A patch made mostly of loops, with acidic and basic side chains mixed among a few exposed rings, is an awkward thing to bind. A partner has to cover the rings while meeting each charge with something compatible. That was the problem posed by this site on a C-type lectin domain-containing protein from a placental mammal.

Target sequence: IFTVFVQLLVRRRELDSHVLHVPCLKGWIGFGSKCFYFSEDTRNWTFSQTFCTSLEAVLAQFETKDELNFLIRYKGPFDHWIGLHRESSHHVWQWTDNSKYNASFAITGDATCGYLNDLGVSSARSYTDRKWICSKQIMSPCP

Starting minibinder: PPPLSAAELRRRRLIALRRSLGRQKDRILFEVYDKFEEENARGVPLTPARKREEREAKREVRREARRIMKEAERVERLIRQ

Computed backbone of the complex, before any changes:
Amino acid sequence: IFTVFVQLLVRRRELDSHVLHVPCLKGWIGFGSKCFYFSEDTRNWTFSQTFCTSLEAVLAQFETKDELNFLIRYKGPFDHWIGLHRESSHHVWQWTDNSKYNASFAITGDATCGYLNDLGVSSARSYTDRKWICSKQIMSPCP
Amino acid sequence: PPPLSAAELRRRRLIALRRSLGRQKDRILFEVYDKFEEENARGVPLTPARKREEREAKREVRREARRIMKEAERVERLIRQ
Repeated sequence: IFTVFVQLLVRRRELDSHVLHVPCLKGWIGFGSKCFYFSEDTRNWTFSQTFCTSLEAVLAQFETKDELNFLIRYKGPFDHWIGLHRESSHHVWQWTDNSKYNASFAITGDATCGYLNDLGVSSARSYTDRKWICSKQIMSPCP
Repeated sequence: PPPLSAAELRRRRLIALRRSLGRQKDRILFEVYDKFEEENARGVPLTPARKREEREAKREVRREARRIMKEAERVERLIRQ
């Protein structure tokens, strides 16, 4: 785990010239226009949402495959909750702000809360325990 | 191509074990929670005795789920060695 963090920090520095940056708070990791917080604890989906909201953030929201690939790589080996949910397997997915999910990647499984595994986005029942990711939007520096 | 070393085979088995433990944790929680959700959907009466049974079953399975995930963490530490 420690070696993975160091390798990711070194890789981030190699990419600095290609990414617009605004500083993230201590303990948050920047990628593109967002800052991400990766929990060390494990909790159910509802607790995780409340935790992110208490930090004026949301359970992770992302729009691009590059963001998704970064999150999957950076999170390490354990599942992490993200900000996707639906009322039932027959309903469309929504982000925690209730905007409709429009991304082009598939969400596997037949449950109601979204999480990341090693392969992509999957779903599980809200009462199962996972680590979680919060996100906040940041302003890019002037183009 | 050369066969995998014994160390590489052990590492792959440990990764598979860690993943299997995660699935087992979800499975045992689902079996207990789904049982009570299904009974509620069918209209099984919610007596005080049935409420107590549900609380006890959920508490027990959550303890077991925590034990499974602690084992998964131990397995991950072995993978990283």

All structures and binding effects here were predicted from modeled interfaces, and none was measured. The binder lay with two helices against the target's Pro77 and Phe78 and the loop running from Arg125 toward Arg130. Each round changed the binder and compared it with the parent, the best design up to that point.

## Round 1: Arg18

Changing Arg18 to Lys, in the first helix, was predicted to reduce affinity. Arginine had packed against the target's Pro77 and Phe78 and formed a salt bridge with Asp118. Lysine still touched Phe78 and hydrogen-bonded to the Pro77 backbone, but lost the bridge, perhaps because its shorter side chain fell short of Asp118.

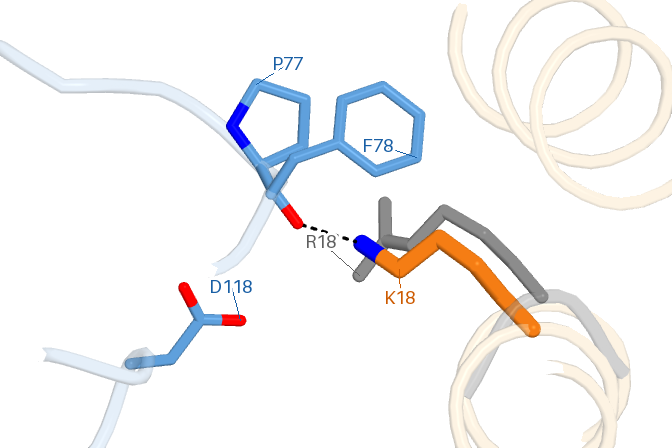
Arg18 to Lys near the target's Pro77, Phe78 and Asp118, with the old side chain gray, the new one orange and target residues blue. Only one of the repeated predictions is pictured each time, with dashes for its possible hydrogen bonds; a bond that most other predictions lack is treated as absent in the text.

## Round 2: Tyr33 and Met69

Tyr33 to Gln with Met69 to Ala was likely a large setback. Tyr33 had rested on the target's Tyr127, and Met69, in the second helix, on Phe78. Both changes removed nonpolar surface, and the variant had no reliable modeled pose.

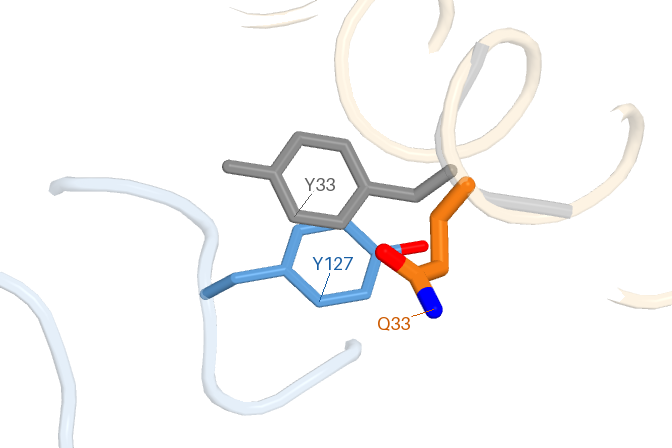
Tyr33 to Gln, laid onto the parent's pose beside the target's Tyr127.

## Round 3: Arg18 and Glu73

The modeling suggested that Arg18 to Lys plus Glu73 to Lys greatly loosened binding. No convincing pose emerged. Glu73 had only grazed the target's Phe78, yet the pair fared worse than Lys18 alone, so reversing that second-helix charge probably added to the damage.

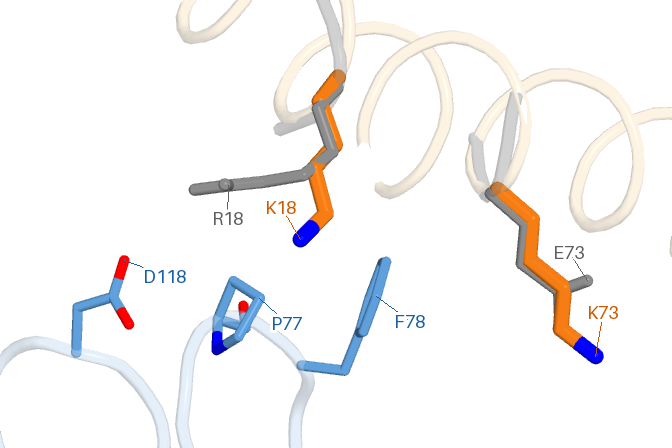
Arg18 to Lys and Glu73 to Lys on the parent's pose, with the target's Pro77, Phe78 and Asp118.

## Round 4: Glu76

Incorporating Glu76 to Tyr was expected to reduce affinity sharply. Like glutamate, tyrosine packed against the target's Pro77 and Phe78 from the second helix, and the binder's Arg18 even gained a hydrogen bond to the Pro77 backbone. The contacts did not explain the drop.

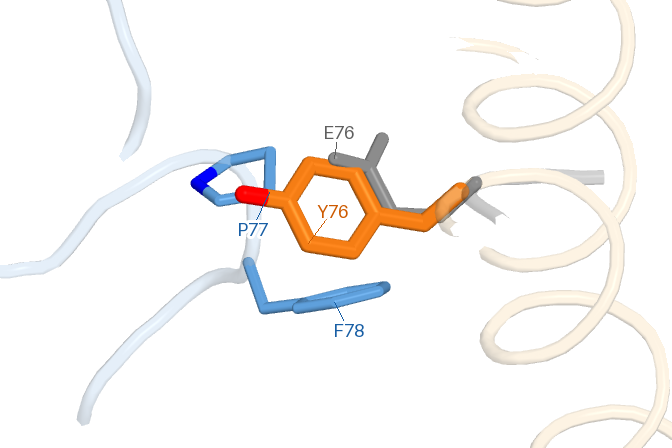
Glu76 to Tyr beside the target's Pro77 and Phe78.

## Round 5: Phe30 and Tyr33

Phe30 to Leu with Tyr33 to Gln was likely a major setback. These first-helix rings had covered the target's Arg125 and Tyr127, respectively. Without them the binder could not be placed with confidence, though neither change could be singled out.

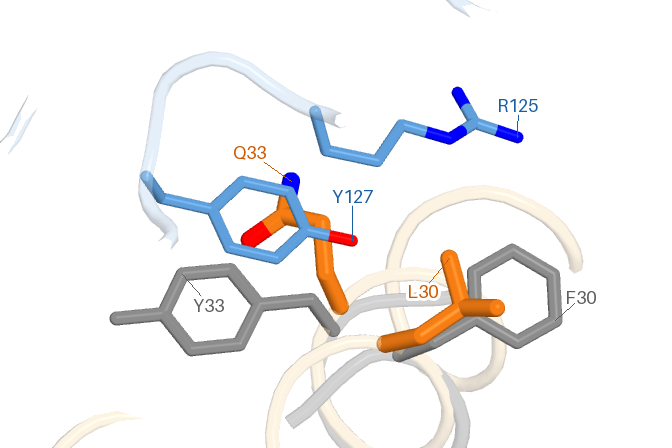
Phe30 to Leu and Tyr33 to Gln on the parent's pose, with the target's Arg125 and Tyr127.

## Round 6: Lys25 and Arg80

The modeled complex suggested that Lys25 to Asn with Arg80 to Gln left binding about the same. Lys25 had hydrogen-bonded to the target's Asp129 backbone while sitting near the like-charged Arg130. Asparagine gave up both the bond and the repulsion, which may have canceled out. Position 80 made no lasting contact either way, while the binder's Met69 picked up the target's Thr42. The parent stayed.

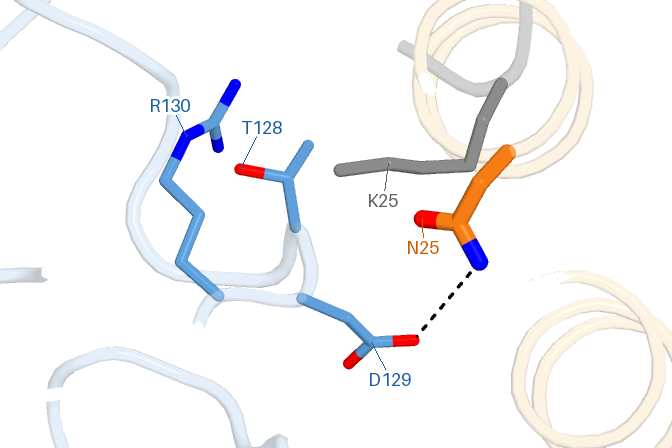
Lys25 to Asn near the target's Thr128, Asp129 and Arg130.

## Round 7: Lys25 and Asp26

Combining Lys25 to Arg with Asp26 to Pro was predicted to cut affinity steeply, and no dependable pose remained. Asp26 had packed on the target's Thr128 and paired with Arg130. Proline removes that charge and tends to disrupt a helix, while Arg25 would keep a positive charge near Arg130. Either could have contributed.

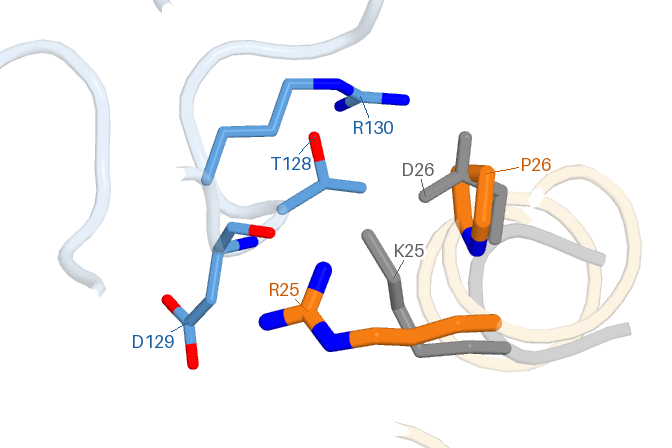
Lys25 to Arg and Asp26 to Pro on the parent's pose, with the target's Thr128, Asp129 and Arg130.

## Round 8: Lys25 and Glu37

Lys25 to Tyr with Glu37 to Lys was likely a severe setback, with no trustworthy pose. Glu37, farther along the first helix, had formed a salt bridge with the target's Arg125, which lysine would tend to repel. A bulky ring near the target's Asp129 may also have fitted poorly.

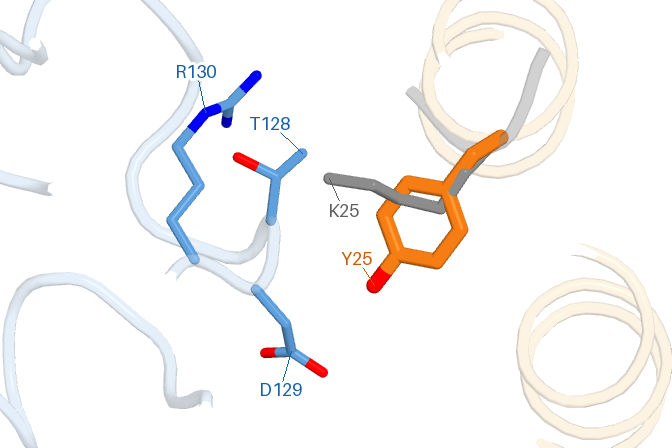
Lys25 to Tyr on the parent's pose, near the target's Thr128, Asp129 and Arg130.

## Round 9: Tyr33

The modeling suggested that Tyr33 to Gln alone greatly loosened binding. Again the pose was uncertain, so this change could have sufficed to sink rounds 2 and 5. A flexible amide was apparently a poor substitute for a broad ring against the target's Tyr127.

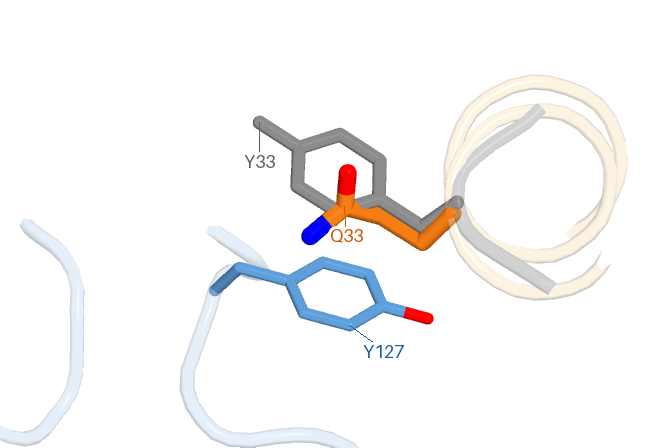
Tyr33 to Gln, laid onto the parent's pose next to the target's Tyr127.

## Round 10: Arg18 and Arg62

Incorporating Arg18 to Phe and Arg62 to Leu was expected to lower affinity greatly. Phe18 touched the target's Phe78 but lost Pro77 and Asp118. In the second helix, Leu62 abandoned arginine's salt bridge to the target's Asp129 and hydrogen bond to the Tyr127 backbone. The pose shifted, and the binder's Lys25 lost its hydrogen bond too. Nonpolar side chains seemingly could not replace these polar links.

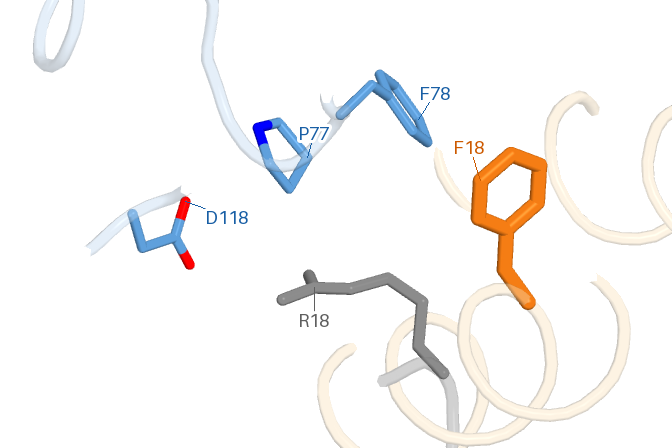
Arg18 to Phe near the target's Pro77, Phe78 and Asp118.

## Round 11: Phe30 and Glu76

Phe30 to Trp with Glu76 to Phe was likely a large setback. The changes added bulk opposite the target's Arg125 and its Pro77 and Phe78, respectively, and the binder found no clear pose. Given round 4, the ring at position 76 was a suspect, leaving tryptophan's role unresolved.

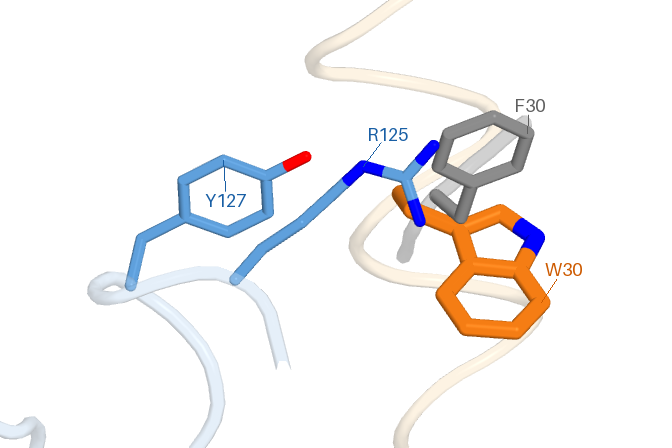
Phe30 to Trp beside the target's Arg125 and Tyr127.

## Round 12: Phe30 and Glu31

The modeled complex suggested that Phe30 to Met with Glu31 to Ala tightened binding. Phenylalanine had packed on the target's Arg125, whereas methionine reached Tyr127 as well. The binder's Asp34 also gained a salt bridge to Arg125 and a hydrogen bond to Tyr127. Flexible methionine may have let the helix settle better, but Ala31 could have helped, although that position stayed clear of the target. This became the parent.

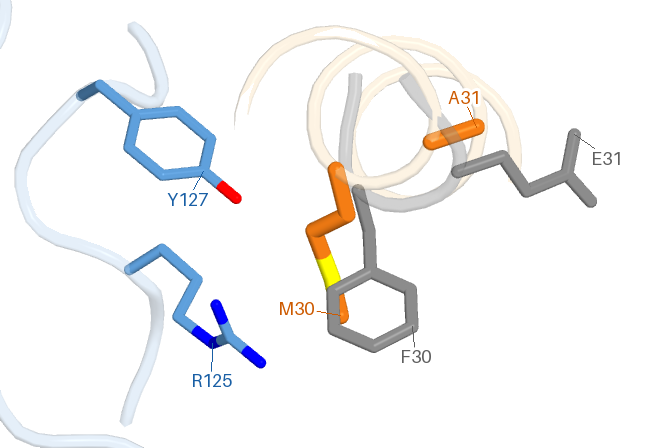
Phe30 to Met and Glu31 to Ala, with the target's Arg125 and Tyr127.

## Round 13: Arg11 and Arg42

Changing Arg11 to Tyr and Arg42 to Asn was predicted to reduce affinity. Neither first-helix position touched the target consistently before or after, so the contacts offered no explanation.

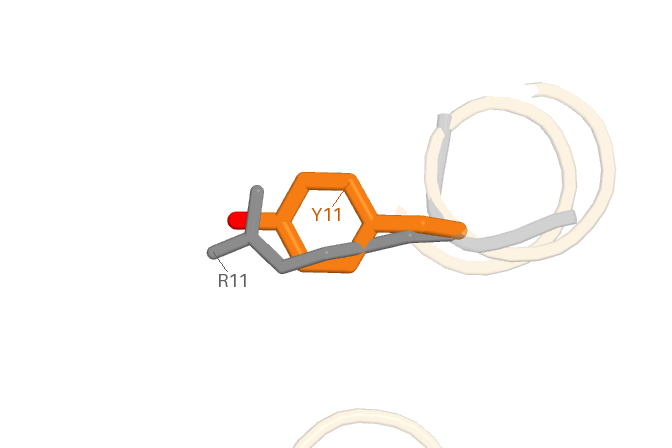
Arg11 to Tyr, with no target residue close enough to draw.

## Round 14: Lys25

Lys25 to Ser was likely an improvement. Serine only brushed the target's Asp129, giving up the backbone hydrogen bond and the repulsion from Arg130. The pose shifted: the binder's Ile15 settled onto the target's Pro77 and Phe78, and Arg19 hydrogen-bonded to the Pro77 backbone. Meanwhile the binder's Arg18 let go of Pro77 and Asp118, and Leu29 left Thr128.

Asparagine had also removed the charge without a net gain, albeit with a second change and an earlier parent, so serine's small size may have mattered too. This variant became the parent.

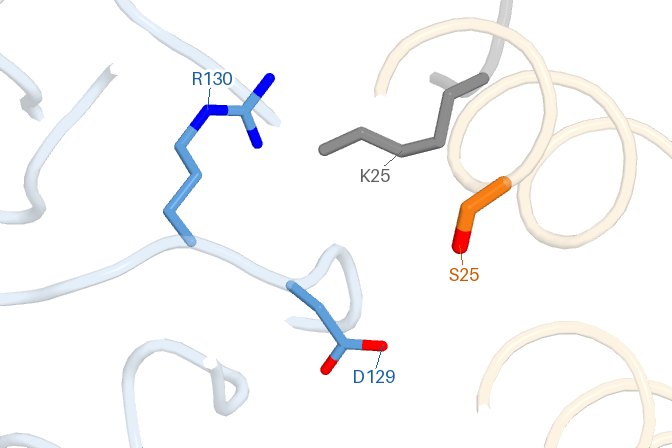
Lys25 to Ser near the target's Asp129 and Arg130.

## Round 15: Glu76

The modeled complex suggested that Glu76 to Phe loosened binding. In this parent, glutamate packed on the target's Phe78 and formed a salt bridge with Lys131. Phenylalanine touched both but could not pair with the charge. The binder's Arg18 also came near Lys131, and a new bridge from its Arg80 to the target's Glu40 evidently did not compensate.

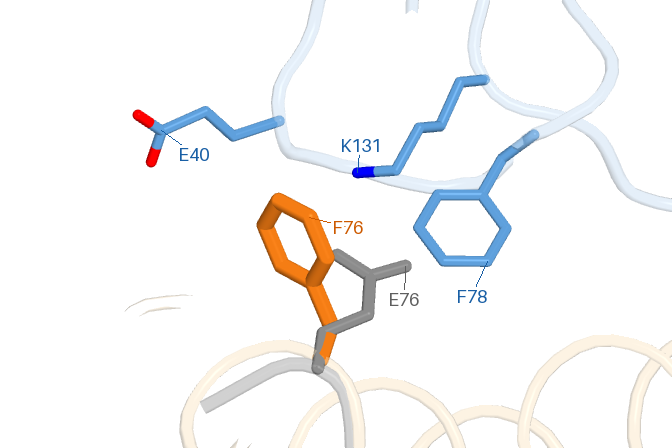
Glu76 to Phe among the target's Glu40, Phe78 and Lys131.

## Round 16: Asp34

Incorporating Asp34 to Leu was expected to reduce affinity drastically. Leucine could make neither aspartate's salt bridge to the target's Arg125 nor its hydrogen bond to Tyr127. It lost steady contact and the binder adopted a different pose, suggesting that the carboxylate had been an anchor.

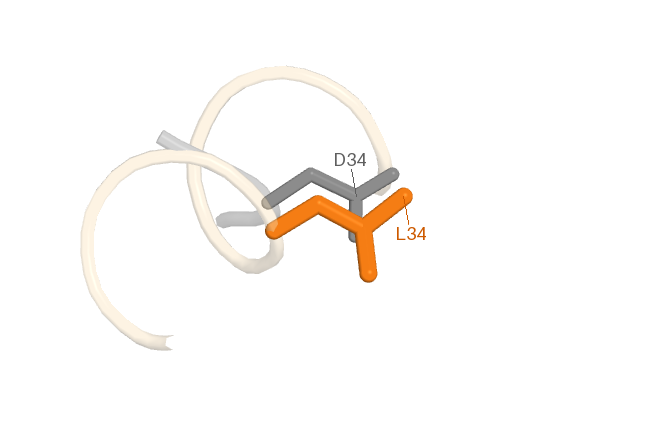
Asp34 to Leu, with the old binder laid onto the new pose and no target residue close enough to draw.

## Round 17: Arg19

Arg19 to Val was likely a wash. Valine kept contact with the target's Phe78 but gave up Pro77 and the Asp118 salt bridge. New packing, of the binder's Leu29 on Thr128 and Met69 on Asp129, may have offset this, although its Met30 left Tyr127 and its Arg80 neared the like-charged Lys131. The parent was kept.

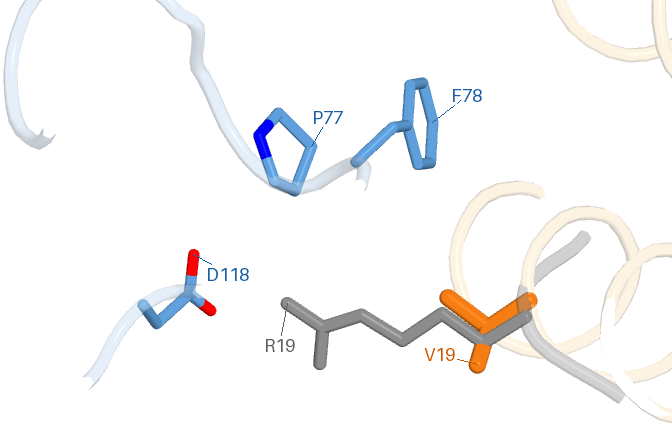
Arg19 to Val near the target's Pro77, Phe78 and Asp118.

## Round 18: Ser25

The modeled complex suggested that Ser25 to Gly loosened binding. Glycine lost the light touch on the target's Asp129, and the contacts that Ile15 and Arg19 had gained in round 14 disappeared. The binder's Leu29 and Arg62 regained their starting contacts, apparently not enough to compensate. Glycine's tendency to destabilize helices may have contributed.

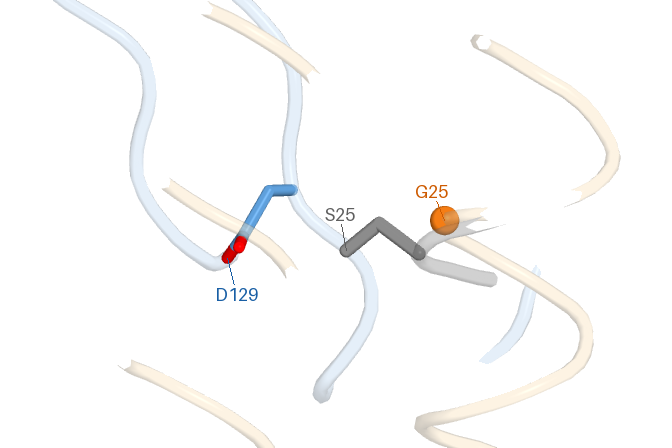
Ser25 to Gly beside the target's Asp129.

## What the target wants

The best design was the round 14 variant, carrying Lys25 to Ser, Phe30 to Met and Glu31 to Ala. It had a confidently modeled interface and was predicted to bind far better than the start.

Final sequence: PPPLSAAELRRRRLIALRRSLGRQSDRILMAVYDKFEEENARGVPLTPARKREEREAKREVRREARRIMKEAERVERLIRQ

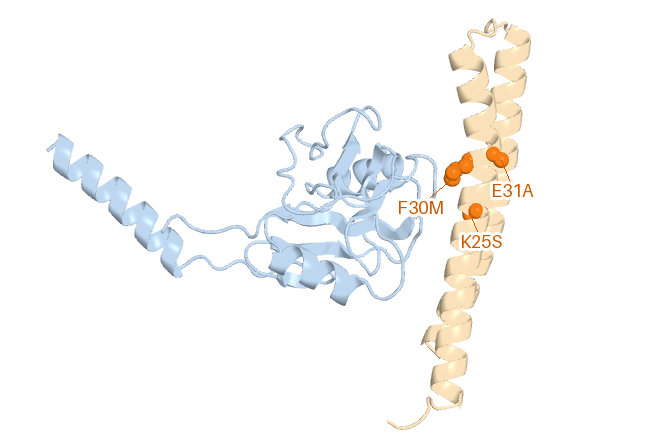
The final complex, with the target pale blue, the binder pale orange and the changed side chains as orange spheres.

The predictions favored an aromatic ring at binder position 33 against the target's Tyr127, and an acid at 34 serving both Arg125 and Tyr127. Flexible Met30, tested together with Ala31, suited the same spot. Position 25 did best with small, neutral serine, next to the Asp26 that paired with the target's Arg130.

The target's Pro77 and Phe78 were covered by the binder's Ile15 and Arg19, with Arg18, Glu76 and Ile79 also on Phe78. Position 76 favored glutamate, within reach of the target's Lys131, while position 19 tolerated valine. The binder's Arg66 and Met69 met the target's Asp41 and Thr42, respectively, though Arg66 was never varied.

The predictions argued against glutamine at 33, leucine at 34, glycine at 25, aromatic rings at 76 and, in the starting pose, lysine at 18. Proline at 26 and charge reversals at 37 and 73 also looked risky, but were tested only alongside other changes.